# Recognition of a hydrophobic helical surface on a bacterial acyltransferase

The surface covered by the binder lay on a group of helices near the N-terminus of a bacterial acyltransferase. It was largely aliphatic and aromatic, with a few polar and basic side chains among the hydrophobic ones. The binder was a miniprotein of 67 residues folded into three helices.

Target sequence: MSGKTLFDKYSVLITLCIRFAKCFPKKFRKMMLEHNRYKNGIIGIAIRYIWLASLAKSIGKNVSVFPMVLIKYPENLEIGDNVSIQSMCVIAAAGGIKIGNDVSIAYGTTVLSTTHTFEKCDTPIKYQTIESKTTTINNDNWIGCNVTIIGGCTIGEGSVIGANSTVTKNIPPFSVAVGSPAKVIKCRK

Starting binder sequence: GRDRRIARAILESFAKDAKRFSDDDDRERNLRALEELFEEVYARANGDQRPFVREIYEVMFDAIKRR

Predicted starting complex, target first:
Amino acid sequence: MSGKTLFDKYSVLITLCIRFAKCFPKKFRKMMLEHNRYKNGIIGIAIRYIWLASLAKSIGKNVSVFPMVLIKYPENLEIGDNVSIQSMCVIAAAGGIKIGNDVSIAYGTTVLSTTHTFEKCDTPIKYQTIESKTTTINNDNWIGCNVTIIGGCTIGEGSVIGANSTVTKNIPPFSVAVGSPAKVIKCRK
Amino acid sequence: GRDRRIARAILESFAKDAKRFSDDDDRERNLRALEELFEEVYARANGDQRPFVREIYEVMFDAIKRR
């Protein structure tokens, strides 16, 4: 059963569970989201959605978080409709992450939203300031496996990011980008 | 059928999570909040939904109330 079918058939149950989940303290809800990282199958997708939806800044319908996804600071995460986040992804939303509608994020991808400054040469980098840099993945994006998206990047709608790419700068809409650093190699039109 | 079985499995998985809540000071506040939520949701539910809403509430209440 796909995530879309899950939301179509069980939307009333899921919505009620989300409302009940919000009756628990935020710390507990984060613990339950983390506890369910390993749960397989459609039940796992449903339960992670319930706890995530109780935490996220905003979340749409038909959002599938597959097993072994690490979501840090879910309260700063905005997700639209019809989104899949495949296994072993890291979504580090300390600086804010916005994901649009109809987005697929393939296995092992890391989305960042902070960076250290390294302007000073007389202070170890680890002690320099951490800056929040909101990352945005716009609608209708296919993000390949093992991609790293550096904090502060905006990926334009309708784009494809090839597997093993490192996105270090904004990607225009309707682009195919690959490589490390990612470069646009084709426009979809 | 299969749809009922899947819905029950989701509910039971959620209830198992809720049972892990053990903070005594927050328990009574959460129970009061759940009762208020149930009253609101039940009032808006149609006849087909009401038994299901009641089942969800009873599972959640038992999980939080548990000694």

All structures and outcomes described here were computed rather than measured, and real binding may differ. Each mutant was compared with the parent sequence, meaning the best design up to that point. Mutations always refer to the binder.

## 1. R2V + Y57I

The R2V + Y57I mutations were predicted to spare affinity for the target. In helix 1, Val2 rested on target Tyr10, which arginine had only grazed, while binder Asp3 lost its salt bridge to target Lys9. In helix 3, Ile57 gave up a marginal contact with target Phe20. The parent sequence was kept.

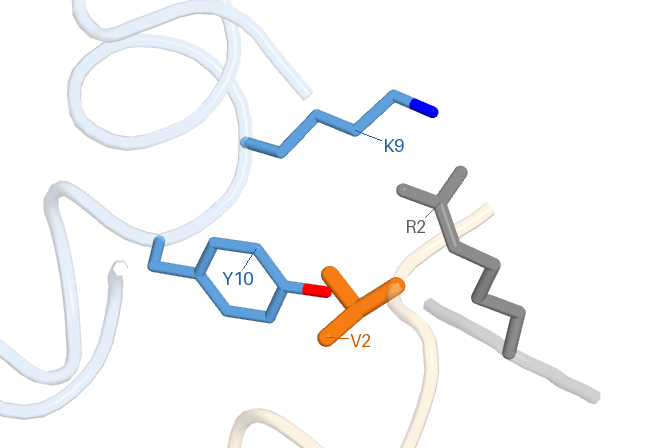
R2V near target Lys9 and Tyr10, with the old binder laid onto the new pose; the old side chain is gray, the new one orange and target residues blue. Throughout, dashed lines are the polar contacts of just the one model drawn; the description keeps to bonds found in a majority of the models.

## 2. D3E + D17E

In the model, D3E + D17E rendered the binder far less sticky toward the target. Binder Asp3 had bonded to target Lys9 and Tyr10, and binder Asp17 had hydrogen-bonded to target Asn36 and Trp51. The mutant could not be placed reliably, so the fate of these bonds was unknown, and it was discarded.

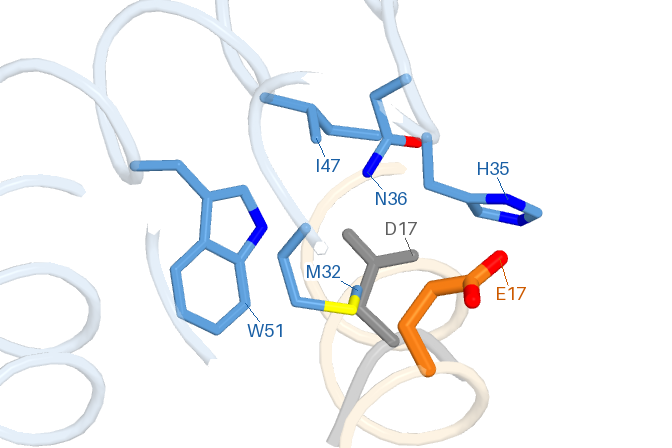
D17E with target Met32, His35, Asn36, Ile47 and Trp51.

## 3. D3E + A18I

Carrying D3E + A18I, the binder was greatly improved in predicted binding. Glu3 kept the salt bridge to target Lys9 but not the hydrogen bonds to Tyr10. Where Ala18 had met only target Phe24, isoleucine also reached Phe20 and Trp51, although binder Asp17 lost its hold on that tryptophan. Filling this aromatic cluster plausibly outweighed the lost polar bonds. The mutant became the parent sequence.

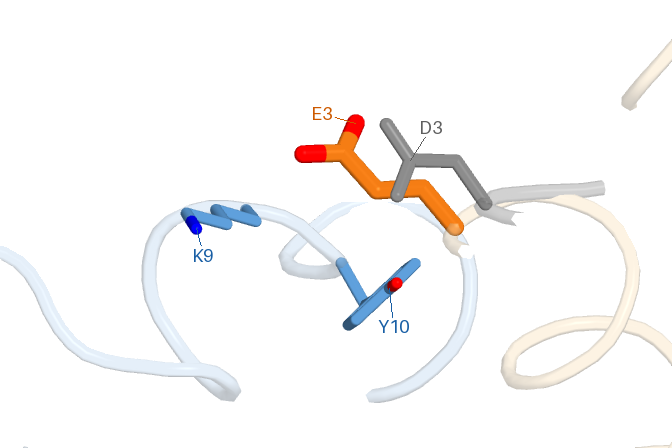
D3E beside target Lys9 and Tyr10.

## 4. A9G + E40Y

Per the model, A9G + E40Y impaired recognition of the target. Gly9 retained little of alanine's contact with target Ile43, and Tyr40, in helix 2, merely brushed target Arg19, with which glutamate had formed a salt bridge. Either the missing charge pair or glycine's low helix propensity could have been responsible. Neither mutation was kept.

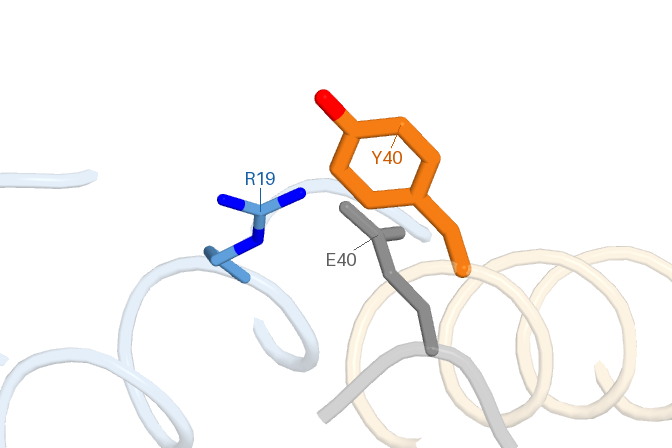
E40Y beside target Arg19.

## 5. I10F + L37W

With I10F + L37W introduced, the computed affinity fell sharply. Ile10 had sat among target Leu13, Ile43 and Ala46; phenylalanine left Leu13 and extended to Cys17, Ile47 and Ile50. In helix 2, Trp37 kept leucine's partners and added a hydrogen bond to the backbone of target Leu16. However, binder Ala9, Ser13 and Phe14 all lost contacts, suggesting that the added bulk unseated helix 1.

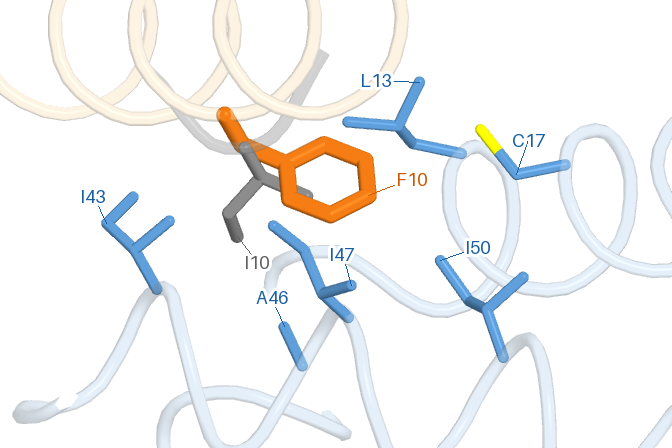
I10F among target Leu13, Cys17, Ile43, Ala46, Ile47 and Ile50.

## 6. D17M

The D17M mutation severely compromised predicted affinity. Methionine still lay against target Met32 but did not reproduce aspartate's hydrogen bond to target Asn36. Together with the earlier mutant containing D17E, this suggested that the position needed a polar group at the short reach of aspartate.

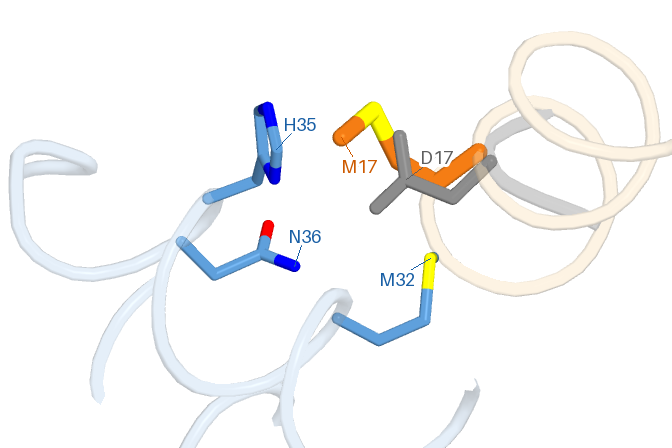
D17M with target Met32, His35 and Asn36.

## 7. I10L + S13T

I10L + S13T was expected to make the binder less sticky. Leu10 exchanged target Ile43 for Ile47, while Thr13 added target Lys39 and Ile43 to serine's contact with Ile47. Elsewhere, binder Ile6 parted from target Tyr10, and binder Met60 from target Cys17. Altered side-chain branching may have shifted the fit, and the parent sequence stood.

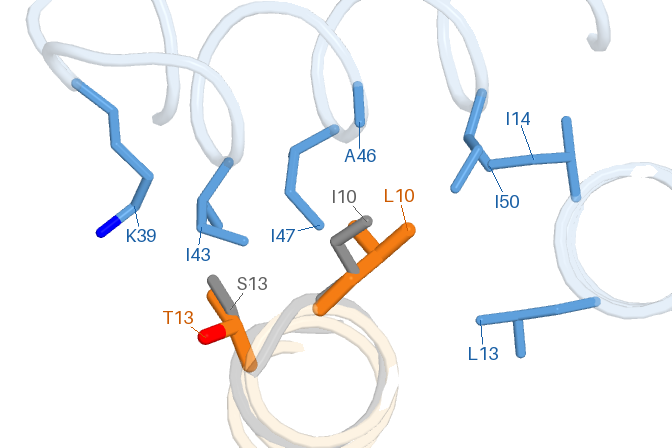
I10L + S13T among target Leu13, Ile14, Lys39, Ile43, Ala46, Ile47 and Ile50.

## 8. E3D + I64L

Bearing E3D + I64L, the binder was essentially unchanged in modelled binding, and the parent sequence was retained. The return to Asp3 broke the salt bridge with target Lys9, while Leu64 covered target Phe20 as isoleucine had. The bridge thus appeared dispensable, pointing to A18I as the likelier source of the gain in mutant 3.

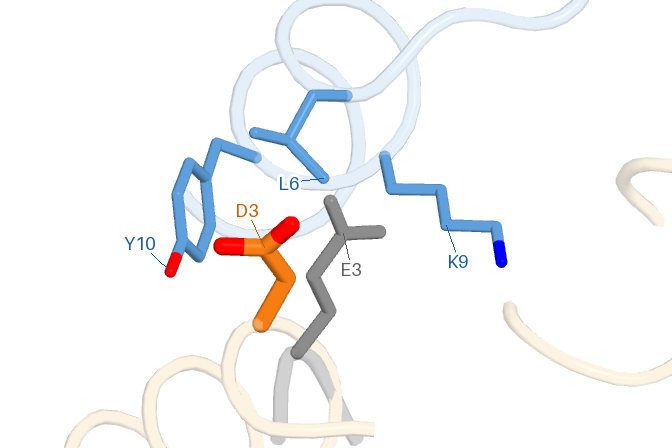
E3D near target Leu6, Lys9 and Tyr10.

## 9. I10K + S13F

According to the model, I10K + S13F greatly impaired recognition. Ile10 had occupied a hydrophobic patch and Ser13 had touched target Ile47, but the mutant yielded no trustworthy complex for comparison. Burying a lysine charge would be costly, and a phenyl ring might not fit in place of serine; both explanations remained conjecture.

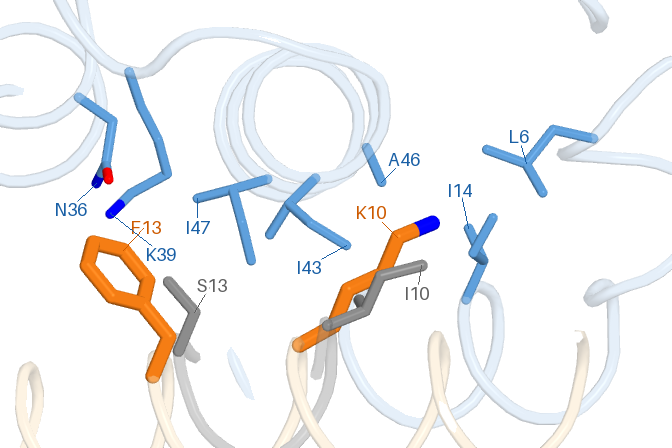
I10K + S13F laid onto the earlier design's pose, with target Leu6, Ile14, Asn36, Lys39, Ile43, Ala46 and Ile47.

## 10. I6Y + L37W

On introduction of I6Y + L37W, predicted affinity dropped steeply. Tyr6 lay on target Tyr10, as isoleucine had. Trp37 again hydrogen-bonded to the backbone of target Leu16, yet binder Leu11 and Phe52 both came away from target Leu13. Both mutants containing Trp37 had fared much worse, hinting that an indole was too large here, though it was never tested alone.

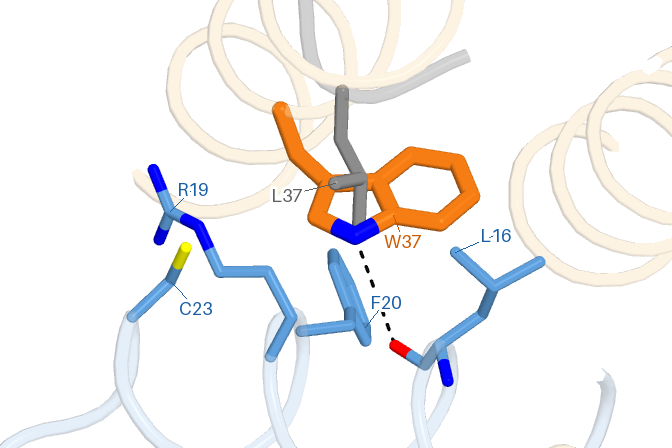
L37W with target Leu16, Arg19, Phe20 and Cys23.

## 11. I10L + F52W

The I10L + F52W mutations compromised computed affinity. Leu10 kept isoleucine's partners and added target Ile47, while in helix 3 the change to Trp52 traded target Leu13 for Val12. As in the other Leu10 mutant, binder Met60 lost target Cys17, consistent with leucine altering how the bundle sat. The parent sequence remained in place.

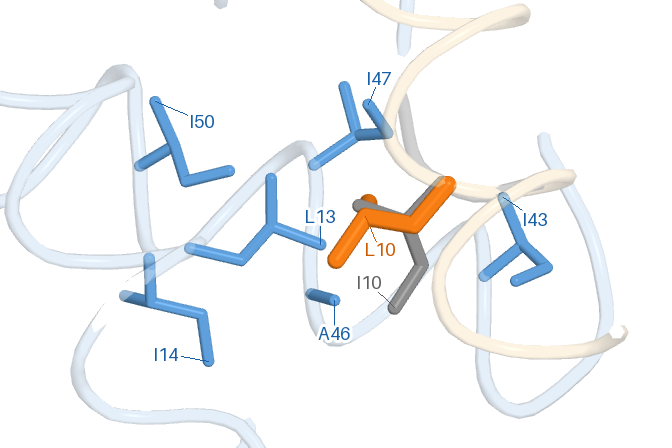
I10L among target Leu13, Ile14, Ile43, Ala46, Ile47 and Ile50.

## 12. L37A

In the prediction, L37A rendered the binder stickier toward the target. Alanine relinquished target Leu16 but still met Arg19 and Phe20. Binder Met60 lost its contact with target Phe20, whereas binder Ala33, Glu40 and Gln49 gained packing against target Phe20, Arg19 and Val12, respectively. A small side chain probably let helix 2 settle closer, which also fitted the results with tryptophan. L37A was carried forward.

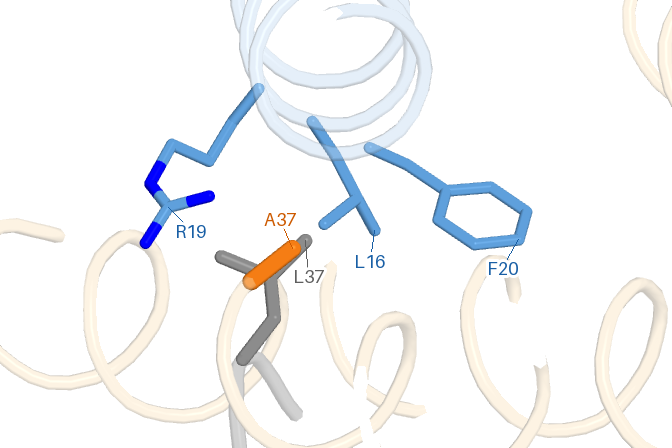
L37A with target Leu16, Arg19 and Phe20.

## 13. L11A + V53L

Carrying L11A + V53L, the binder was improved in predicted binding. Ala11 largely withdrew from target Leu13, while in helix 3 Leu53 spanned target Val12 and Leu16, where valine had reached only Val12. Binder Phe52 gained target Tyr10 and binder Met60 regained target Phe20, as the start of helix 1 shed contacts. Packing seemed to shift toward helix 3, although the two contributions could not be separated. This mutant became the parent sequence.

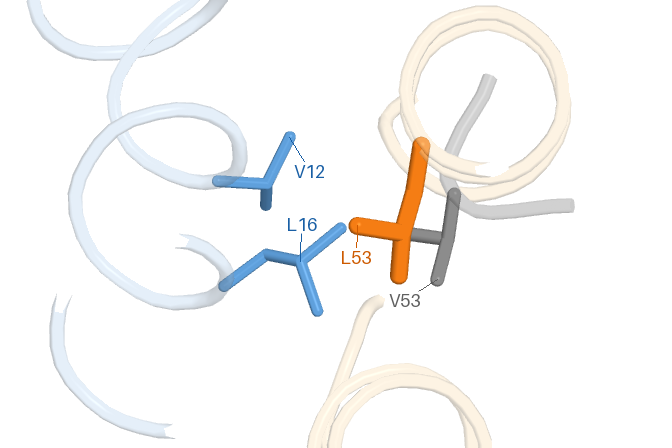
V53L beside target Val12 and Leu16.

## 14. S13T + F52L

Per the model, S13T + F52L left recognition of the target intact. Thr13 pressed against target Lys39, Ile43 and Ile47, which serine had only skimmed. Leu52 held target Val12 but lost Tyr10, and the hydrogen bond from binder Asp17 to target Asn36 disappeared. Gains and losses may have cancelled, and the mutations were not adopted.

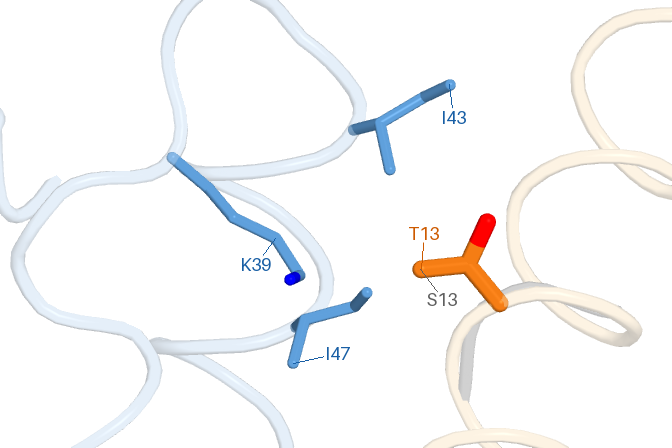
S13T with target Lys39, Ile43 and Ile47.

## 15. E40K

With E40K introduced, the modelled affinity fell. Lysine still lay alongside target Arg19, but a salt bridge had become a close pairing of positive charges. That reversal most likely outweighed the packing gained along helix 1, and Glu40 was retained.

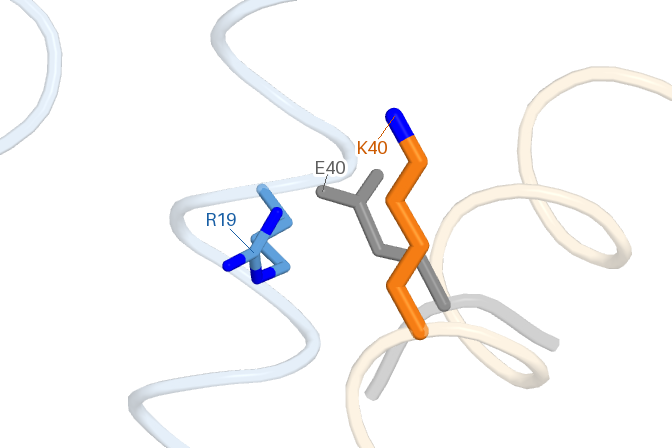
E40K beside target Arg19.

## 16. F14W + E40Y

The F14W + E40Y mutations were predicted to compromise affinity. Trp14 added target Phe20 and Ile47 to phenylalanine's contacts with Cys17, Ala21, Ile50 and Trp51, but binder Ile56 and Met60 lost packing. Tyr40 touched target Arg19 without pairing with its charge. Every mutant lacking Glu40 had fared worse, which implicated the salt bridge without excluding crowding by tryptophan.

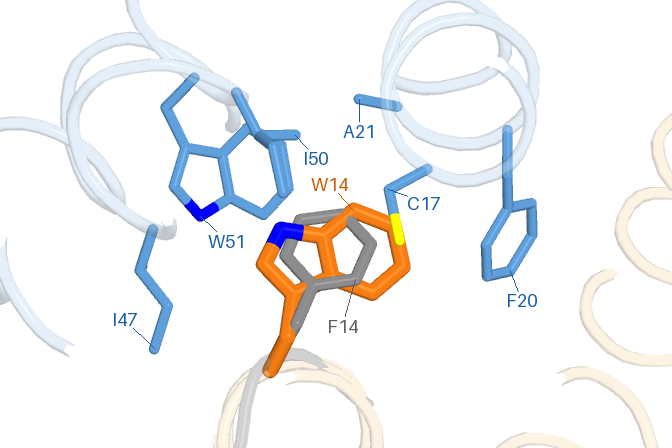
F14W among target Cys17, Phe20, Ala21, Ile47, Ile50 and Trp51.

## 17. F14L + Y57F

As modelled, F14L + Y57F left the binder about as sticky as before. Leu14 exchanged target Ala21 for Ile47 and kept Cys17, Ile50 and Trp51, suggesting that this site did not require an aromatic ring. Phe57, like tyrosine, scarcely reached target Leu16. The parent sequence was kept.

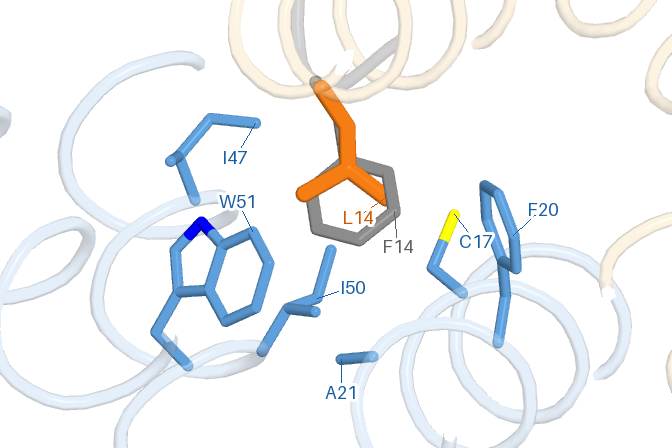
F14L among target Cys17, Phe20, Ala21, Ile47, Ile50 and Trp51.

## What the target wants from a binder

The best design was mutant 13, which carried D3E + L11A + A18I + L37A + V53L relative to the start. It was predicted to bind far better than the starting binder, through a confidently modelled interface.

Final binder sequence: GRERRIARAIAESFAKDIKRFSDDDDRERNLRALEEAFEEVYARANGDQRPFLREIYEVMFDAIKRR

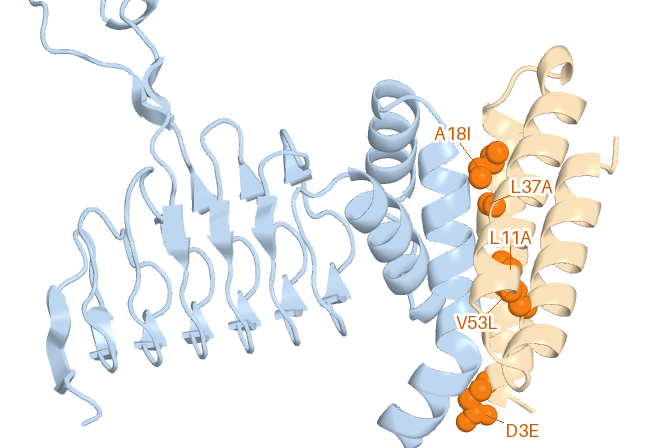
The whole final complex, with the target pale blue, the binder pale orange and the side chains that differ from the start as orange spheres.

The predictions favored a hydrophobic face with closely matched side-chain sizes. On helix 1, this meant isoleucine at position 10 against target Leu13, Ile43 and Ala46, phenylalanine or leucine at 14, and isoleucine at 18 against target Phe20, Phe24 and Trp51. Helix 2 did best with a small alanine at 37. On helix 3, Leu53, favored together with Ala11 in helix 1, joined Phe52, Ile56, Met60 and Ile64 in covering the target helix that ran through Tyr10 and Phe20. Acidic residues were preferred at binder position 17, as aspartate facing target Asn36, and at 40, as glutamate facing target Arg19.

Binder positions 2, 3, 57 and 64 appeared tolerant of the substitutions tried. The predictions disfavored replacing Asp17 or Glu40 and, on the evidence of paired mutations only, replacing Ile10 or placing tryptophan at 37. Larger side chains often gained local contacts while packing was lost elsewhere, so added bulk seemed useful only where the surface left room for it.